# Editing an antibody against a KTSC domain protein

A leucine sits on a helix of our target, with an arginine and lysines close by. What should an antibody offer such a greasy spot amid positive charge? The target is a KTSC domain-containing protein from unclassified Elusimicrobiota, and the binder is an antibody Fv. All structures and outcomes here are computed predictions, and real binding may differ.

Target: MSKKPIRIPAEKYQNLSGNSVVLQYKIVHDSVTVTYTDHSVYIYTNQSAGRLNVKKMKDLALAGKGLGTFIEANVKENFSRKIR

Starting binder: VH: QVELVQSGAEVKKPGESLKISCKGSGYSFTSSTVGWVRQAPGKGLEWMGIIYPADSYTRYSPSFQGQVTISADKSISTAYLQWSSLKASDTAMYYCATIPKKGSWFDYWGQGTLVTVSS VL: DIALTQPASVSGSPGQSITISCTGTSSDVGVEYFVSWYQQHPGKAPKLMIYDNNKRPSGVSNRFSGSKSGNTASLTISGLQAEDEADYYCSSDASTEIEWVFGGGTKLTVL

Predicted starting complex, target first:
């Protein structure tokens, strides 16, 4: 009996560095959606950014530091969708 | 041409320290991730951990957490695997391998470093 | 969490096709995982043969193909040749953690 994924609401990024442009994140099964201070929203998936990179983005989002820097350096152009 | 060249074979005694190296060339070292894989004599492959050389972000297999240290010096395109106190059970072949920027597999492998730990 | 199970050995004659299986067990129902395959000759480093279940890196013979159905991945070698005699490992990364697992390996003998 398979279980369907449950949609997880967006979470506030803790911004422990104090200077990140990341406001919120949303982690769903195989993707991370990132909301920035300029109100732009990007979806990064295993397919678009790579499974290892998405896992690291999840860890950094939950840790509240390093996510924006990592995205800029490693995956910035590799989003699946720009929503806004 | 992508190439990973590892440091030479080592014969050590229990309790000694060791740091082995893996030098990459032919690709952007900071755009890839480096993994370490162990193979005990006559046994299979075991993932040990990875490092992102650009920011030194590391993750270890639970079996190796606290047992080894993975590090990198991006200025010389070199990753390291290090023990503070070797055990006889550390006798194995150790491989480094690259993980491509958008992948999650080991695409290029070093030649291996044989570490023998015996009294 | 994934454990990968391979047969300990398989054998075939030159010119035949053989298949090596790699069966995963996963506690996460509905989560797709992706398999890579590595060939290792005695005394040599492993070599990537297949990634993302069925993709072949540049320079790998098209005699090697990969597939996955349900929880079982397969490496198929057609037109078996003596130099194909080696150990073969499947591998997959965990669905959510930064973690990899290898299968126990399969020794292919060409008779």
């Amino acid at each position: 009996m398979s279980k369907k994924p449950i949609r997880i609401p967006a979470e506030k990024y803790q911004n422990l560095s104090g200077n990140s442009v990341v406001l919120q994140y949303k982690i769903v099964h195989d993707s991370v959606t990132v909301t920035y201070t300029d109100h732009s929203v990007y979806i990064y998936t295993n397919q678009s950014a790579g499974r290892l990179n998405v896992k690291k983005m999840k860890d950094l989002a939950l840790a509240g530091k390093g996510l924006g820097t990592f995205i800029e350096a490693n995956v910035k152009e590799n989003f699946s969708r720009k929503i806004r | 041409q992508v190439e990973l060249v590892q440091s030479g074979a080592e014969v050590k005694k229990p309790g000694e320290s060791l740091k082995i190296s893996c030098k990459g060339s032919g690709y952007s070292f900071t755009s890839s991730t480096v993994g370490w894989v162990r193979q005990a004599p006559g046994k299979g492959l075991e993932w040990m951990g990875i490092i992102y050389p650009a920011d030194s972000y590391t993750r270890y297999s639970p079996s190796f957490q606290g047992q080894v240290t993975i590090s990198a010096d991006k200025s010389i395109s070199t990753a390291y695997l290090q023990w503070s106190s070797l055990k006889a059970s550390d006798t194995a072949m150790y491989y480094c391998a690259t993980i491509p920027k958008k992948g999650s597999w080991f695409d290029y492998w070093g030649q291996g470093t044989l570490v023998t730990v015996s009294s | 969490d994934i454990a990968l199970t391979q047969p300990a050995s398989v054998s075939g004659s030159p010119g035949q096709s053989i298949t090596i299986s790699c069966t995963g067990t996963s506690s996460d129902v509905g989560v797709e995982y992706f398999v890579s395959w590595y060939q290792q000759h005695p005394g040599k480093a492993p070599k990537l043969m297949i990634y993302d279940n069925n993709k072949r890196p540049s320079g790998v013979s098209n005699r090697f193909s990969g597939s996955k159905s349900g929880n079982t991945a397969s490496l198929t070698i057609s037109g078996l040749q003596a130099e194909d005699e080696a150990d073969y490992y499947c591998s997959s990364d965990a669905s959510t953690e930064i973690e990899w697992v290898f299968g126990g390996g399969t020794k292919l003998t060409v008779l």

H: and L: mark the binder's heavy and light chains, numbered sequentially rather than by an antibody scheme. Target residues have no prefix. Each variant is built from, and compared with, the best design so far: the incumbent.

## H:T33N and L:S95D

Problem: Is the target predicted to be bound less tightly after H:T33N and L:S95D?

Solution: Yes, far less tightly. H:Thr33 in CDR-H1 rests against Leu52, while L:Ser95 in CDR-L3 grazes Lys55. The variant cannot be placed reliably. Asparagine may be too polar beside leucine, though either edit could be responsible.

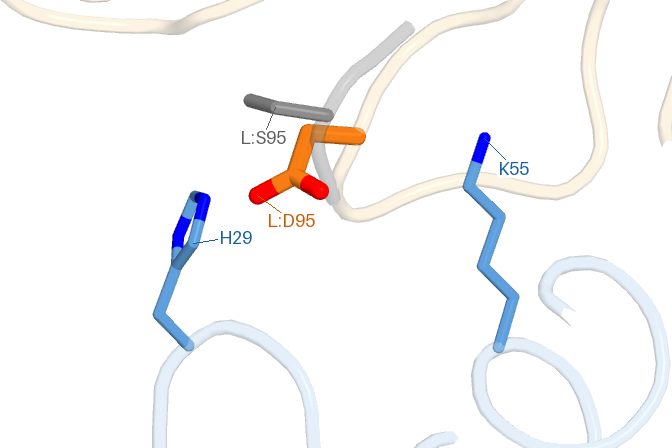
L:S95D near His29 and Lys55, with the old side chain gray, the new orange and target residues blue. Only one of the repeated predictions is pictured each time, with dashes for its possible hydrogen bonds; some don't hold up in repeat predictions, and the text doesn't count them.

## H:I50L and H:Y57R

Problem: Quick check on H:I50L with H:Y57R: predicted gain, loss, or wash?

Solution: A large loss. In CDR-H2, H:Ile50 brushes Leu52, and H:Tyr57 lies against Lys56 while hydrogen-bonding to Asp59. No dependable complex emerges afterward, perhaps because arginine brings positive charge beside Lys56.

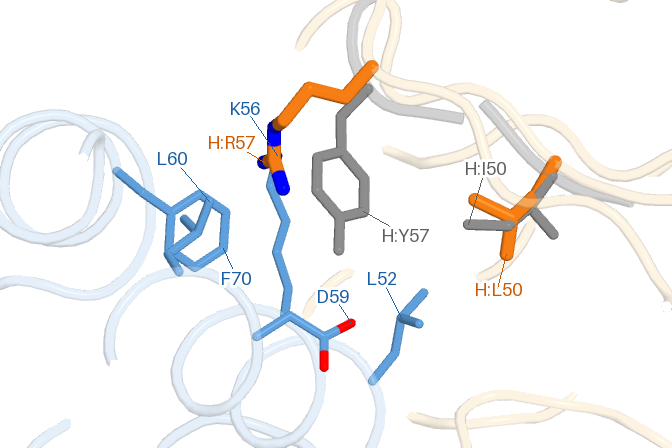
H:Y57R and H:I50L overlaid on the incumbent's pose, near Leu52, Lys56 and Asp59.

## H:R59N and H:K102H

Problem: With H:R59N and H:K102H, would the modelled binder hold on more firmly?

Solution: No, much less firmly. H:Arg59 in CDR-H2 forms a salt bridge with Asp59, and H:Lys102 in CDR-H3 skims Ser48 through Gly50. The variant's position is uncertain. Short, neutral asparagine cannot keep that bridge, a plausible cost.

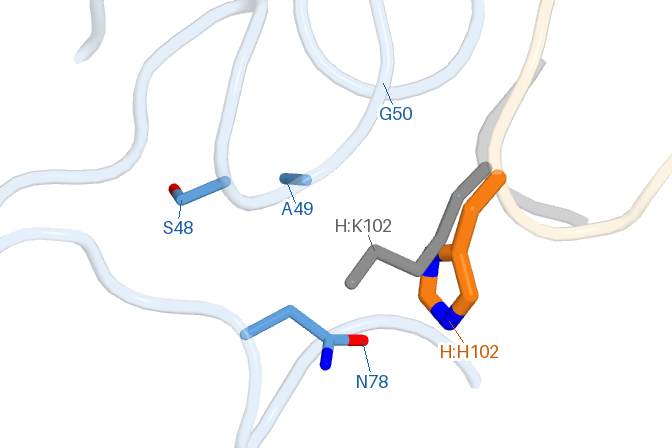
H:K102H overlaid on the incumbent's pose, near Ser48, Ala49, Gly50 and Asn78.

## H:G103Y and L:A94D

Problem: Which way does predicted binding move with H:G103Y and L:A94D?

Solution: Sharply downward. H:Gly103 lightly meets Leu52, and the backbone of L:Ala94 hydrogen-bonds to Lys55. No convincing arrangement remains. Tyrosine may crowd the glycine's space, or aspartate may disturb CDR-L3.

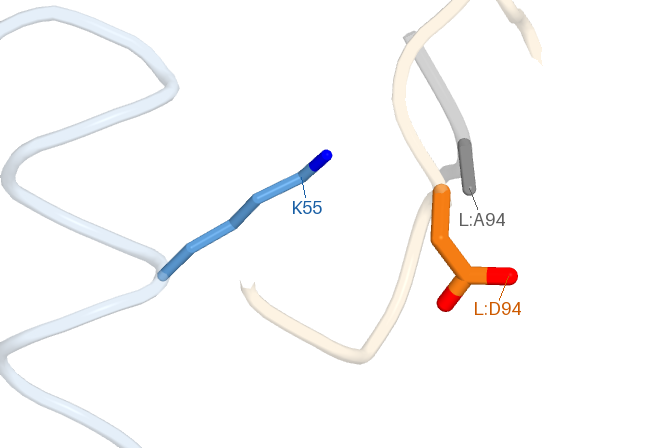
L:A94D beside Lys55.

## H:R59Q and L:E97P

Problem: Do H:R59Q and L:E97P make the modelled binder stickier?

Solution: No, far less sticky. Glutamine removes the charge pairing H:Arg59 with Asp59, and proline constrains the backbone through which L:Glu97 bonds to Lys55. Either could explain why the variant finds no clear seat.

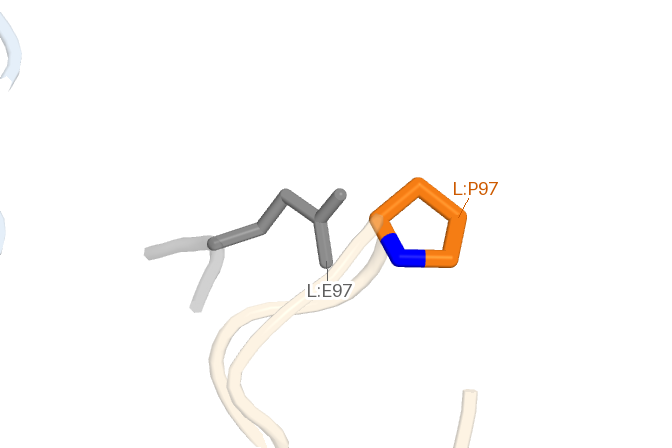
L:E97P overlaid on the incumbent's pose, with no target residue near enough to draw.

## H:T33V and H:Y52F

Problem: Should we expect looser binding after H:T33V and H:Y52F?

Solution: No, tighter, and this variant becomes the incumbent. H:Val33 keeps the Leu52 contact, while H:Phe52 keeps Leu52 and Lys56 and adds Phe70. Each edit removes a hydroxyl, which probably suits this hydrophobic patch, although their contributions cannot be separated. Elsewhere, L:Asp28 gains a hydrogen bond to Lys3's backbone, and L:Gly30's backbone gains one to His29.

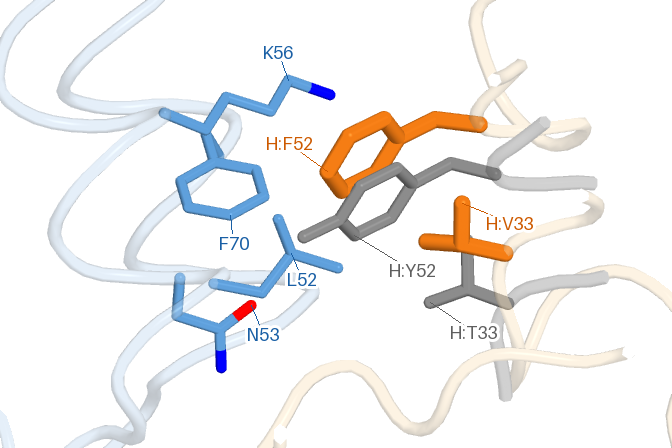
H:Y52F and H:T33V with Leu52, Asn53, Lys56 and Phe70.

## H:F52Y and L:S95I

Problem: Is H:F52Y with L:S95I a computed gain, loss, or wash?

Solution: A heavy loss. The hydroxyl returns beside Leu52 and Phe70, and isoleucine replaces L:Ser95, whose backbone bonds to Lys55 in the incumbent. No trustworthy pose results. The starting design accommodates this tyrosine, so branched isoleucine may contribute.

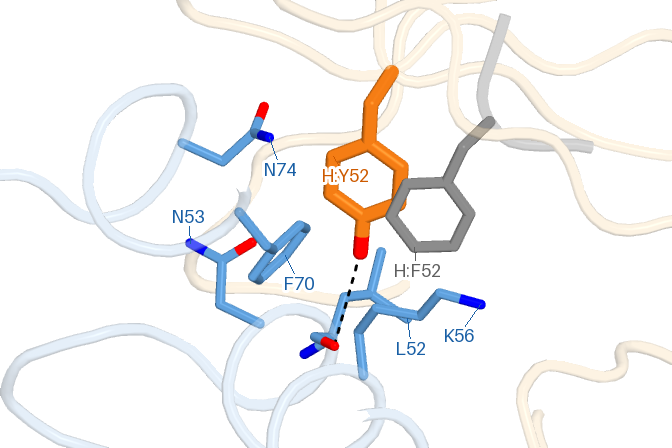
H:F52Y among Leu52, Asn53, Lys56, Phe70 and Asn74.

## H:K102D and L:I98V

Problem: Would H:K102D and L:I98V give a firmer predicted grip?

Solution: No, a weaker one. L:Ile98 lies across Leu52, Lys55 and Lys56, but shorter valine misses Lys56. H:Asp102, like the lysine, only grazes Gly50 and Arg51, and L:Asp28 loses its hydrogen bond to Lys3. Reduced packing is one likely cause.

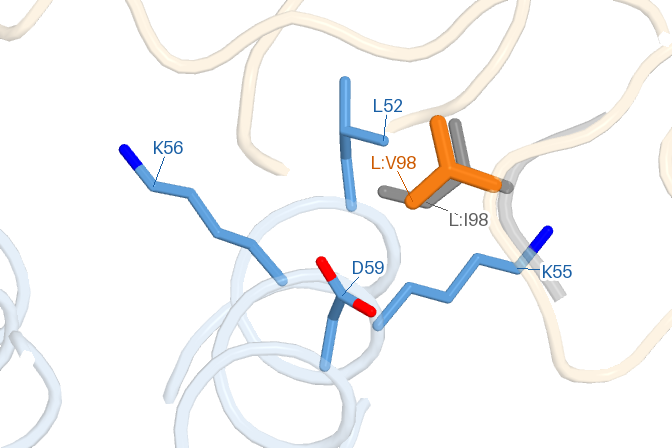
L:I98V with Leu52, Lys55, Lys56 and Asp59.

## L:F34E and L:D93Q

Problem: In which direction do L:F34E and L:D93Q send computed binding?

Solution: Steeply downward. L:Phe34 in CDR-L1 leans against Arg51, while L:Asp93 forms salt bridges with Arg51 and Lys55. The variant has no reliable placement. Apparently a new acid cannot make up for losing both the ring and the existing acid.

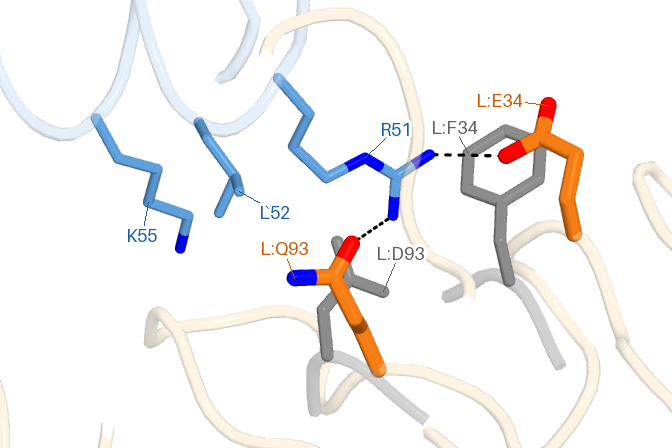
L:D93Q and L:F34E beside Arg51, Leu52 and Lys55.

## H:W105A and L:S95W

Problem: Are H:W105A and L:S95W predicted to make the binder stickier?

Solution: No, much less sticky. H:Trp105 has only a glancing contact with Arg51, and L:Ser95 bonds to Lys55 through its backbone. Afterward the pose is unresolved. Removing one tryptophan may undermine CDR-H3, while adding another may crowd CDR-L3.

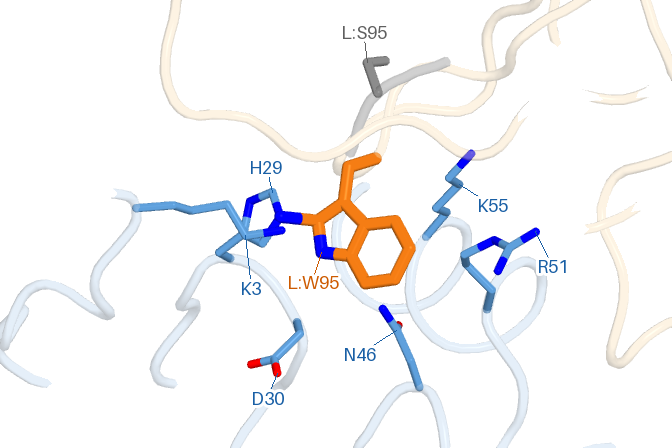
L:S95W with Lys3, His29, Arg51 and Lys55 among its neighbours.

## H:F52Y and H:D55T

Problem: Will the modelled target be held less tightly after H:F52Y and H:D55T?

Solution: Yes, far less tightly. Tyrosine keeps Leu52 and Phe70 and bonds to Asn53, but leaves Lys56. Threonine trades H:Asp55's salt bridge with Lys56 for a hydrogen bond to Asn74. The binder shifts, and H:Tyr57 and H:Arg59 release Asp59. The new bonds seem poor substitutes for charge pairs.

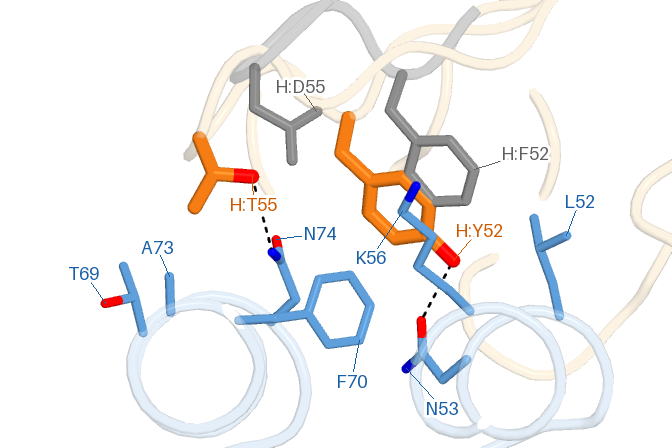
H:F52Y and H:D55T near Leu52, Asn53, Lys56, Phe70 and Asn74.

## H:S32N and L:E32K

Problem: What is the prediction for H:S32N with L:E32K: gain, loss, or wash?

Solution: A loss. Neither original residue contacts the target consistently, nor does H:Asn32, while L:Lys32 just reaches His29. Elsewhere, H:Lys101's backbone bond moves from Asn53 to Arg51, H:Tyr57 loses packing against Asp59, and L:Asp28 loses its Lys3 hydrogen bond. Local contacts leave this unexplained, though added positive charge may suit this basic site poorly.

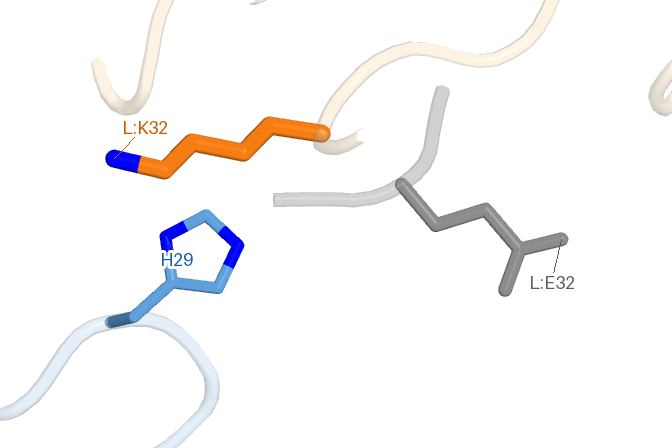
L:E32K beside His29.

## H:F52Y and H:S104T

Problem: Given H:F52Y and H:S104T, would we expect a firmer hold?

Solution: No, a looser one. Tyrosine retains phenylalanine's partners and adds a hydrogen bond to Asn53. H:Ser104 brushes Arg51 and Lys55, whereas threonine brushes Arg51 and Leu52. The pose shifts, putting H:Arg59 near like-charged Lys55 and parting L:Asp28 from Lys3, which may outweigh the added bond.

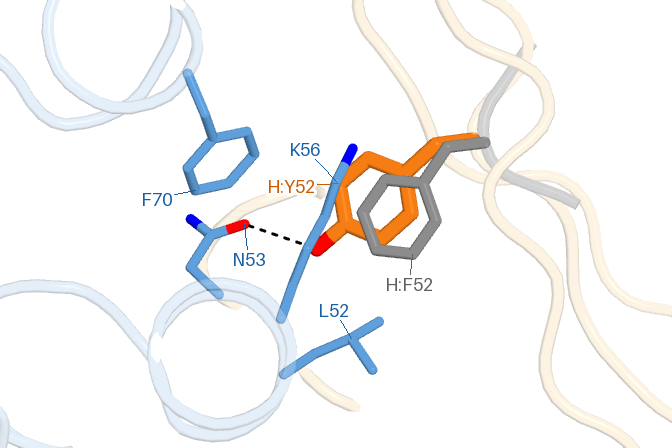
H:F52Y with Leu52, Asn53, Lys56 and Phe70.

## H:K101Q and H:K102G

Problem: Does predicted binding rise or fall with H:K101Q and H:K102G?

Solution: It stays about level, so the incumbent remains. H:Lys101 hydrogen-bonds to Asn74 and, backbone to backbone, to Asn53, whereas glutamine makes only faint contacts. H:Gly102 skims Gly50 and Arg51 as lysine does, and L:Asp28 lets go of Lys3. Neither CDR-H3 lysine appears essential here.

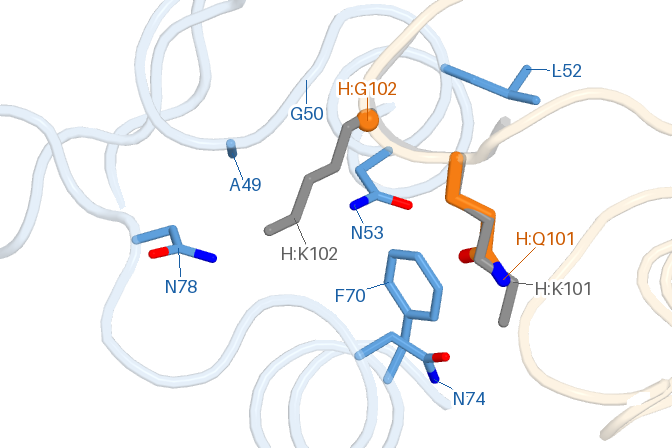
H:K101Q and H:K102G near Gly50, Asn53 and Asn74.

## H:P100L and H:K101G

Problem: Do H:P100L and H:K101G yield a stickier binder in the prediction?

Solution: Yes, much stickier, and both edits enter the incumbent. H:Pro100 grazes Leu52, but leucine makes no lasting contact. H:Gly101 gives up the bonds to Asn53 and Asn74, merely brushing Asn53.

The gains appear next door: H:Lys102 bonds to Ser48's backbone and rests on Ala49, while H:Ser104 settles against Arg51. Light-chain hydrogen bonds to Lys3, His29 and Lys55 are lost. Removing proline and adding glycine may together free CDR-H3 to fit better.

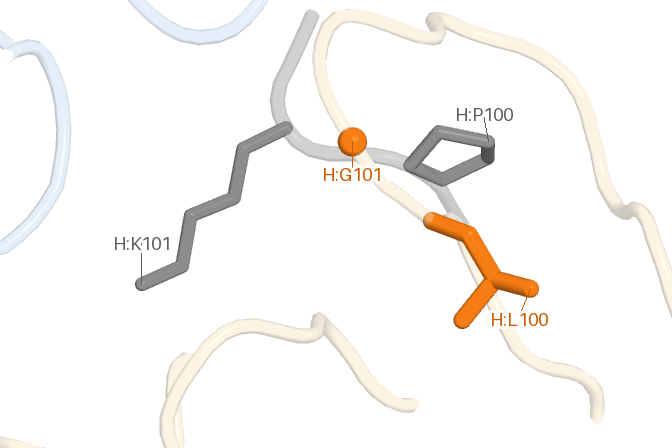
H:K101G and H:P100L, with the old binder overlaid on the new pose and no target residue near enough to draw.

## H:S31N and L:D93E

Problem: Is binding expected to loosen after H:S31N and L:D93E?

Solution: No, it is about equally tight, and the incumbent stays. Glutamate preserves aspartate's salt bridges with Arg51 and Lys55, suggesting that charge matters more than length. H:Asn31 extends serine's slight contact with Asn74 to Ala73 and Lys76. L:Glu97 regains its backbone bond to Lys55, while H:Ser104 loses its packing against Arg51.

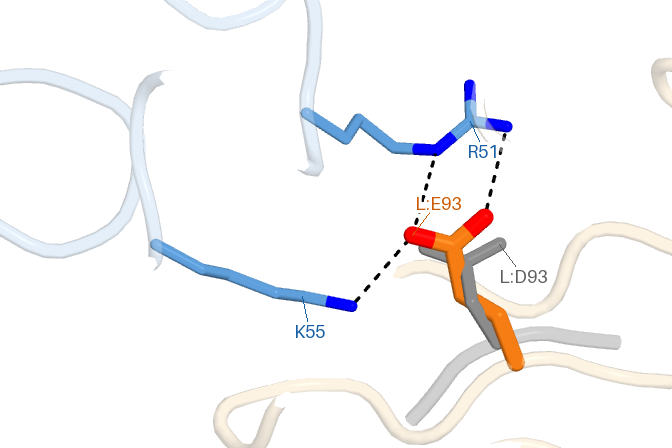
L:D93E beside Arg51 and Lys55.

## What does this target want?

The best design carries H:T33V, H:Y52F, H:P100L and H:K101G, and is predicted to bind far better than the start.

Final binder: VH: QVELVQSGAEVKKPGESLKISCKGSGYSFTSSVVGWVRQAPGKGLEWMGIIFPADSYTRYSPSFQGQVTISADKSISTAYLQWSSLKASDTAMYYCATILGKGSWFDYWGQGTLVTVSS VL: DIALTQPASVSGSPGQSITISCTGTSSDVGVEYFVSWYQQHPGKAPKLMIYDNNKRPSGVSNRFSGSKSGNTASLTISGLQAEDEADYYCSSDASTEIEWVFGGGTKLTVL

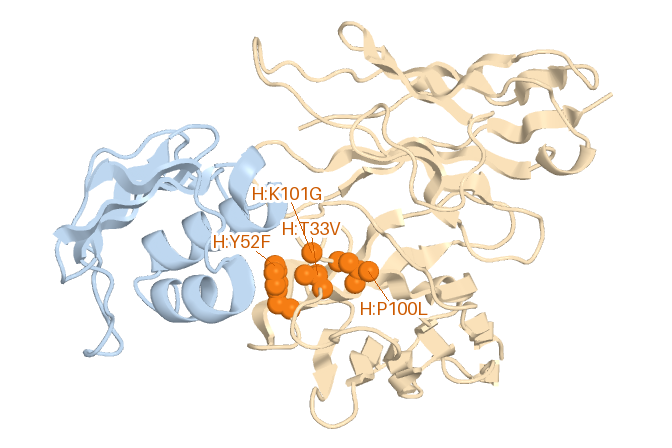
The final complex, target pale blue and binder pale orange, with changed side chains as orange spheres.

The predictions favor a hydrophobic enclosure for Leu52, built from H:Val33, H:Phe52, H:Ile99, L:Ile98 and L:Trp100. Around it they favor complementary charges: H:Asp55 for Lys56, H:Arg59 for Asp59, L:Asp52 for Arg51, and either acid at L:93 for Arg51 and Lys55. Aromatic H:Tyr57 and L:Phe34 support this rim. In CDR-H3, they favor H:Leu100 with H:Gly101, apparently for how the pair positions its neighbours.

They disfavor neutralizing the salt bridges, restoring tyrosine at H:52, shortening L:Ile98, and replacing small H:Gly103 or L:Ser95 with larger residues. Since every edit comes paired with another, each of these warnings remains an inference.